The target is a heme-binding protein from Actinomycetes.

Target sequence: MTALSQALAIVEHVRTSAEESGLRVSCSVVDAQGHEIVTMRMDRATWFTPGIARVKAQTAAALKRDTSALGALREAFPDLLDQVGEQLSFTPTTLSGGVIHASGVAVGVSGAHPDQDVSLAKGAIAHVLDG

Starting nanobody, numbered sequentially along the chain: EVQLVESGGGLVQPGGSLRLSCAASGVTNNFPLMGWFRQAPGKGREFVATHLRINNNGRTNYADSVKGRFTISRDNAGNSVYLQMNSLRAEDTAVYYCLFDNLFPDGVSSDFMYWGQGTQVTVSS

The two are predicted to dock like this:
């Protein structure tokens, strides 16, 4: 399965799972180097959710960890991520919903509660990359 | 297996100075983020200072309570970080921990952030 085929399968799994739960989200998939492969916005997902999903995926890929794991780092180092962002092409986010896989592929989901964003990303990763 | 070892702690009178050191062993790549935290008895771990270096651009940041008194520095080529503590006060009494984080590792790992075991600093007359 190609990188594009995997990414398309991931966003489709997110889309169908979100529809089954009555959610409207955006999902972005990036490779291990942080290159965007695909970003999907469900019909009626709010206009800013694709951008947030991209930043979540980019952050997880760049820092090689789930974005939920960065909250403690920001609390411990108040200005760190802004300083990192000044030296990168984007500012890392600590918003939950960016999830990294052992392969280095990262998935960002935005538009639902933080736990739901994470569950959608993890479910799609497990189905497509671990199945 | 990266291990961080702090040294330089001890007992000092108010107004005195100490220099803490922390060195990584077991190897390494570049660590863009190096820092110091402290934990006083009965309190949570609090930020003291960081040194962030990406693409030869070094930046430091300090907690307000230590600005002007503490200076963080690192080896240019090594994996060591230092904390020069001047004009020490009783409220600086704590266990000091160093932290290294490999912000941009080559692969996915569960251990990107490494903490030292701590060194006691006691400021007392």
């Amino acid at each position: 399965m190609t990188a594009l085929s995997q990414a398309l399968a991931i966003v489709e799994h997110v889309r169908t799972s979100a529809e089954e739960s009555g959610l409207r989200v955006s999902c972005s998939v990036v490779d291990a180097q942080g290159h965007e492969i695909v970003t999907m916005r469900m019909d009626r997902a709010t206009w800013f959710t694709p951008g947030i999903a991209r930043v979540k995926a980019q952050t997880a890929a760049a820092l090689k960890r789930d974005t939920s794991a960065l909250g403690a780092l920001r609390e411990a180092f108040p200005d760190l991520l802004d300083q990192v962002g000044e030296q990168l092409s984007f500012t890392p986010t600590t918003l939950s919903g960016g999830v990294i896989h052992a392969s280095g592929v990262a998935v960002g989901v935005s538009g639902a509660h933080p736990d739901q964003d994470v569950s959608l990303a993890k479910g799609a990763i497990a189905h497509v990359l671990d199945g | 297996e990266v291990q961080l070892v702090e040294s330089g702690g001890g007992l000092v009178q108010p107004g005195g100075s100490l220099r803490l050191s922390c060195a990584a062993s077991g190897v390494t790549n570049n660590f863009p983020l190096m820092g110091w935290f402290r934990q006083a008895p009965g309190k949570g771990r609090e930020f003291v200072a960081t040194h962030l270096r990406i693409n030869n651009n070094g930046r430091t940041n300090y907690a307000d309570s230590v600005k002007g008194r503490f200076t963080i520095s690192r080896d240019n080529a090594g994996n060591s970080v230092y904390l020069q503590m001047n004009s020490l006060r009783a409220e600086d009494t704590a266990v000091y921990y160093c932290l290294f984080d490999n912000l941009f590792p080559d692969g996915v790992s569960s251990d990107f952030m490494y903490w030292g075991q701590g060194t006691q600093v006691t400021v007392s007359s």

All structures and binding effects described here are computed rather than measured, and may be mistaken.

The first mutant carried Phe112→Tyr in the nanobody's CDR3, where the phenylalanine lay against Lys64 and Arg65 in a target loop. It performed on a par with the starting design in silico, so that design remained the parent. The tyrosine kept only the Arg65 contact, and its hydroxyl brought no evident benefit.

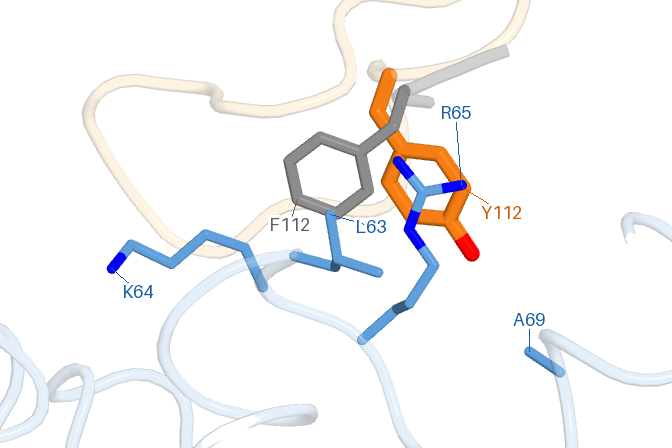
Phe112→Tyr near target Leu63, Lys64, Arg65 and Ala69, with the old side chain gray, the new one orange and target residues blue. Only one of the repeated predictions is pictured each time, with dashes for its possible hydrogen bonds; a bond that most other predictions lack is treated as absent in the text.

Gly107→Ser altered a CDR3 residue that only grazed the target's Lys64. This mutant outperformed the parent in silico and replaced it. Serine made the same marginal contact, so the interface does not explain the gain. Glycine allows unusual backbone freedom, and replacing it may have steadied the loop.

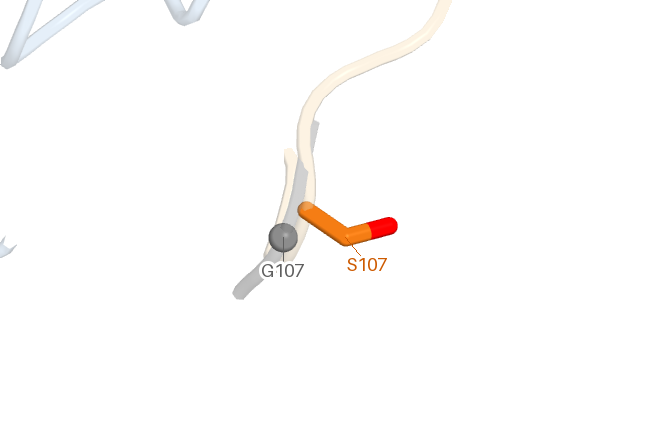
Gly107→Ser, with no target residue near enough to be drawn.

Asp101, also in CDR3, formed a salt bridge with the target's Arg65. The Asp101→Tyr mutant outperformed the parent by a wide computed margin and was carried forward. Tyrosine hydrogen-bonded to Arg65 while packing against target Leu73 and Phe77, probably covering nonpolar surface that aspartate could not. Elsewhere, the backbones of binder Ile54 and Thr60 gained hydrogen bonds to target Gln87 and Gln83, respectively, while binder Phe37, Phe47 and Met113 each lost some packing.

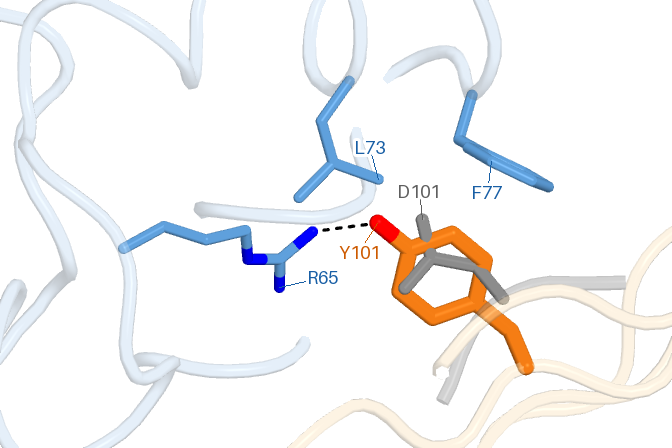
Asp101→Tyr with target Arg65, Leu73 and Phe77.

Ser107→Phe put a large ring at the CDR3 position that brushed target Lys64. The modelled outcome was essentially unchanged, and serine stayed. The ring hardly touched Lys64 either, suggesting that it had little to bury itself against. The backbone hydrogen bond from binder Ile54 to target Gln87 disappeared without apparent cost.

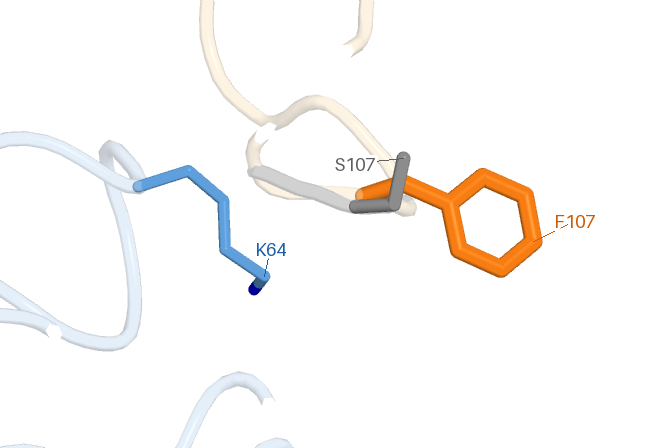
Ser107→Phe beside target Lys64.

Val108→Leu lengthened a CDR3 side chain resting on the target's Lys64, Ile100 and Ala102. In silico the mutant matched the parent, which was retained. Leucine met the same residues, so this patch seemed to accept either aliphatic group without rewarding the extra carbon.

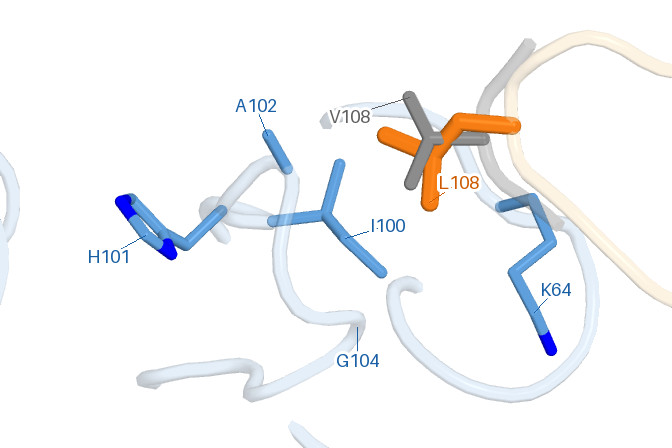
Val108→Leu among target Lys64, Ile100, His101, Ala102 and Gly104.

In CDR2, Thr50→Trp replaced a small residue whose only partner was target Phe77. The mutant outperformed the parent in the calculations and became the new parent. Tryptophan extended across target Phe77, Leu80 and Gln83 and hydrogen-bonded to the backbone of Pro78. The indole probably suited this site because it offers both a broad nonpolar face and an NH donor. Binder Arg59 also gained a hydrogen bond to target Gln83, although the backbone bonds from binder Ile54 and Thr60 were lost.

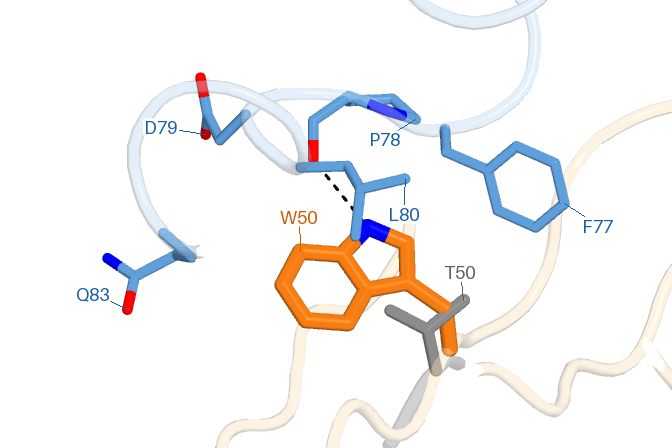
Thr50→Trp with target Phe77, Pro78, Asp79, Leu80 and Gln83.

Tyr101→Asp restored the original CDR3 residue, removing the side chain that touched target Arg65, Leu73 and Phe77. It underperformed in silico, and tyrosine was kept. The salt bridge to Arg65 returned, but the ring's packing vanished, as did the contact between binder Pro105 and target Leu63. With Trp50 now present, a hydrogen bond combined with nonpolar contact still appeared to be worth more than the charge pair.

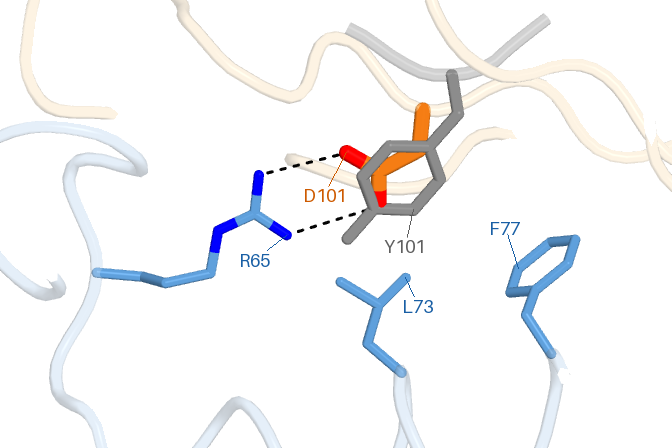
Tyr101→Asp with target Arg65, Leu73 and Phe77.

Asn57→Asp introduced a negative charge at a CDR2 position on the fringe of target Gln87. The prediction hardly moved, and the parent stood. Aspartate remained just as peripheral, presumably leaving its charge in solvent.

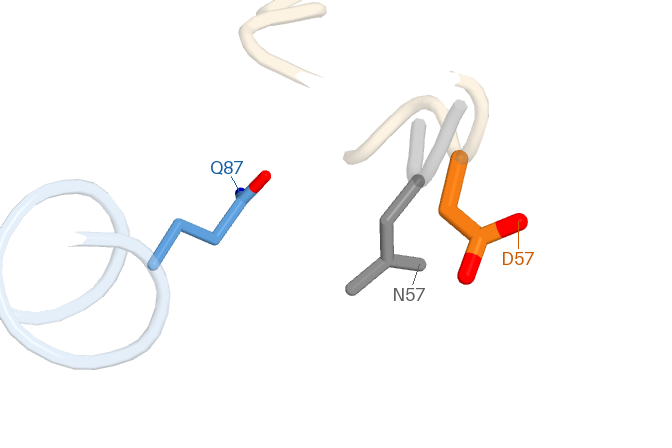
Asn57→Asp near target Gln87.

Leu103 in CDR3 made only light contact with target Ala62, Leu63, Leu73 and Val84. The Leu103→Val mutant underperformed badly in silico and was discarded. Valine no longer reached Leu73 and grazed Arg65 instead. Binder Phe104 traded target Ala62 for Val84, binder Ile54 lost Val84, and binder Trp50 picked up Asp79. Leucine may have filled a space among these nonpolar groups and positioned its neighbors in a way that the shorter, β-branched valine could not.

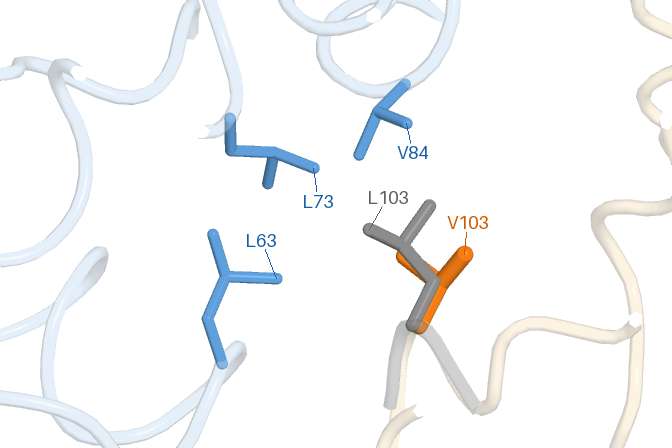
Leu103→Val with target Leu63, Leu73 and Val84.

Phe104→Leu removed the CDR3 ring that nestled against target Ala62, Leu63 and Leu88. The computed result fell far below the parent's, so phenylalanine stayed. The nanobody shifted on the target, leaving Leu104 with only a backbone hydrogen bond to Arg65. Binder Tyr101 and Asn102 found new contacts with target Leu63 and Arg65, respectively, but binder Ile54 and Pro105 lost packing. The ring had likely anchored the pose, a role that hydrophobicity alone could not fill.

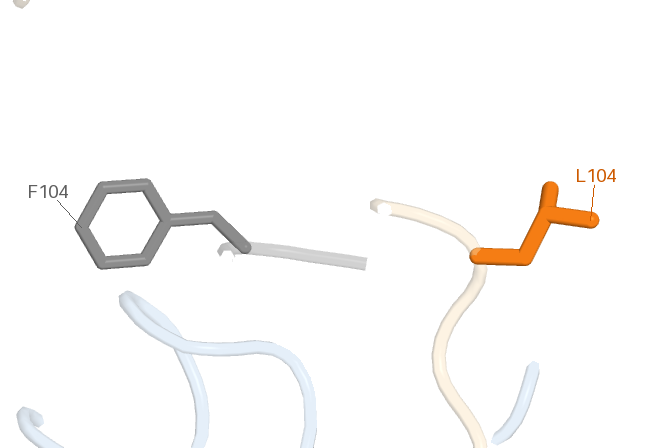
Phe104→Leu, with the old binder laid onto the new pose and no target residue close enough to be drawn.

Phe112→Tyr was tried again in the current parent, where this CDR3 ring packed only on target Arg65. The mutant neither outperformed nor underperformed in silico and was not adopted. This time tyrosine added a hydrogen bond to Arg65. Such a bond may merely replace one made to water, yielding little net gain.

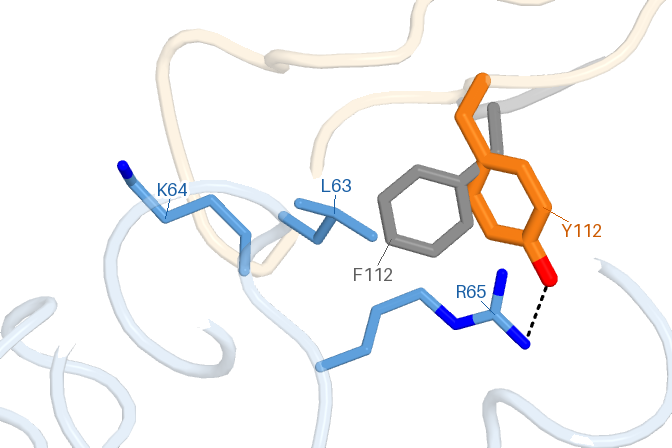
Phe112→Tyr with target Leu63, Lys64 and Arg65.

Leu33→Tyr enlarged a CDR1 residue seated on target Phe77 and Leu80. Compared with the parent, the mutant underperformed severely in the model and was dropped. Tyrosine kept both partners, but binder Trp50 lost its Phe77 packing and its hydrogen bond to Pro78, and binder Phe47 also came away from Pro78. New contacts from binder Ile54 to target Gln87 and Leu88 did not compensate. The larger side chain probably crowded a patch that was already well filled.

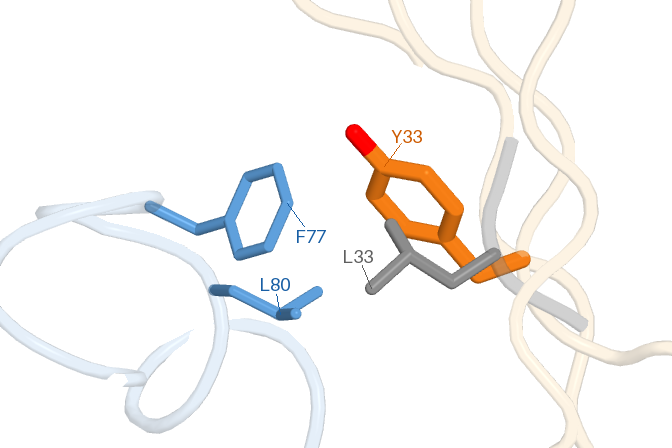
Leu33→Tyr with target Phe77 and Leu80.

Ser107→Asn offered an amide at the CDR3 position skirting target Lys64. Computed performance was level with the parent, which kept its serine. Asparagine likewise made scant contact. The similar behavior of serine, phenylalanine and asparagine fits the idea that the earlier gain came from removing glycine rather than from any particular side chain.

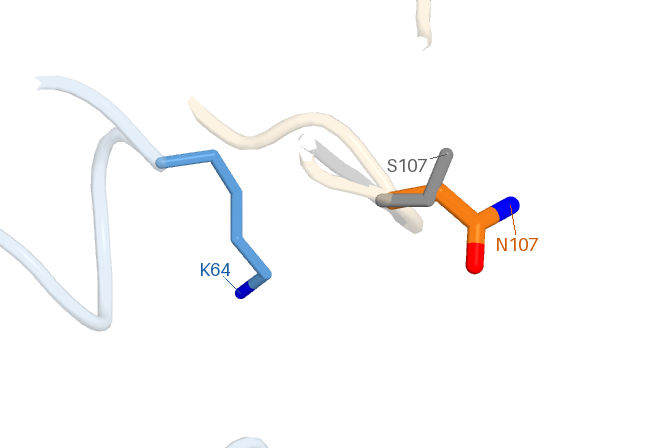
Ser107→Asn beside target Lys64.

Ile54→Arg placed a charge where a CDR2 side chain had packed on Val84 and Gln87 of a target helix. A large underperformance was predicted, and the substitution was rejected. Arginine kept the Gln87 contact and formed a salt bridge with target Glu86, but it abandoned Val84. Binder Arg53 gained a backbone hydrogen bond to Gln87, while binder Phe104 moved from target Ala62 toward Val84. The new polar bonds apparently could not repay the disturbed nonpolar packing.

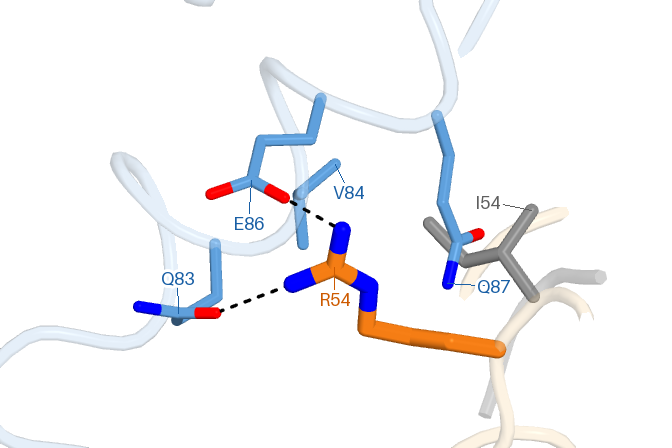
Ile54→Arg with target Gln83, Val84, Glu86 and Gln87.

Leu52→Lys changed the CDR2 residue lying against Leu80, Gln83 and Val84 on the same stretch of target helix. In silico it greatly underperformed the parent, which was kept. The mutant could not be placed reliably on the target, so its contacts are unknown. A plausible cause is the cost of burying a charge against a largely nonpolar surface.

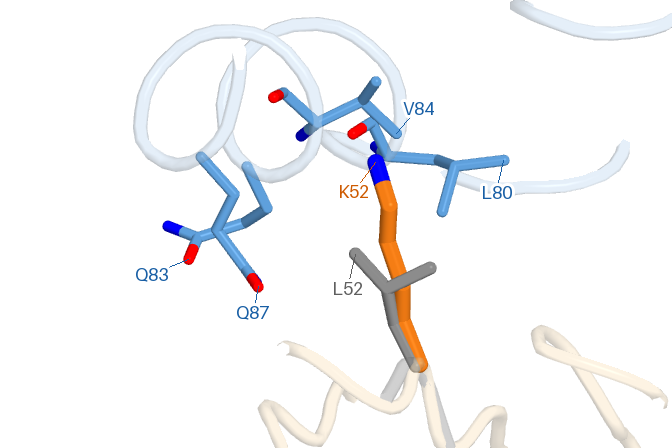
Leu52→Lys, laid onto the parent's pose, with target Leu80, Gln83, Val84 and Gln87.

The best design overall carried Thr50→Trp + Asp101→Tyr + Gly107→Ser. It far outperformed the starting nanobody in silico, and its interface was modelled with confidence.

Final sequence: EVQLVESGGGLVQPGGSLRLSCAASGVTNNFPLMGWFRQAPGKGREFVAWHLRINNNGRTNYADSVKGRFTISRDNAGNSVYLQMNSLRAEDTAVYYCLFYNLFPDSVSSDFMYWGQGTQVTVSS

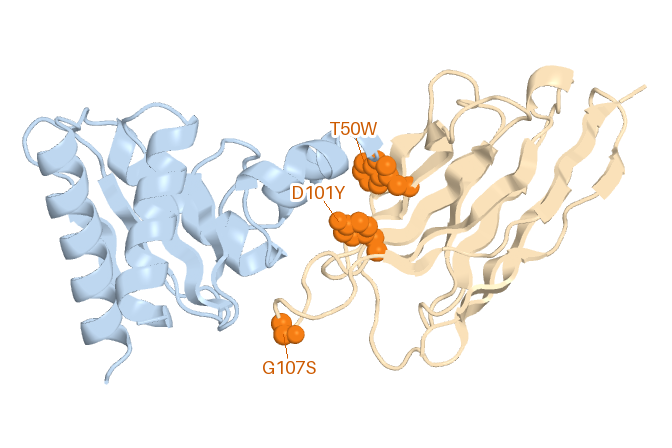
The final complex, with the target pale blue, the binder pale orange and the side chains that differ from the start shown as orange spheres.

For this target, the predictions favored close nonpolar packing supplemented by hydrogen bonds. Around target Leu73, Phe77 and Leu80, the preferred binder residues were Trp50 and Tyr101, aromatics that both packed and hydrogen-bonded, alongside the compact Leu33. The helical face bearing target Leu80, Val84 and Gln87 favored aliphatic residues at binder positions 52 and 54. Near target Ala62, Leu63 and Leu88, the models called for the ring of binder Phe104 and the full length of Leu103. Binder positions 57, 108 and 112 tolerated conservative substitutions, and position 107 accepted each replacement for glycine that was tried.

The predictions argued against shrinking binder residues 103 or 104, crowding position 33, or putting a positive charge at 52 or 54. They also disfavored trading nonpolar packing for a salt bridge, whether to the target's Arg65 or to its Glu86.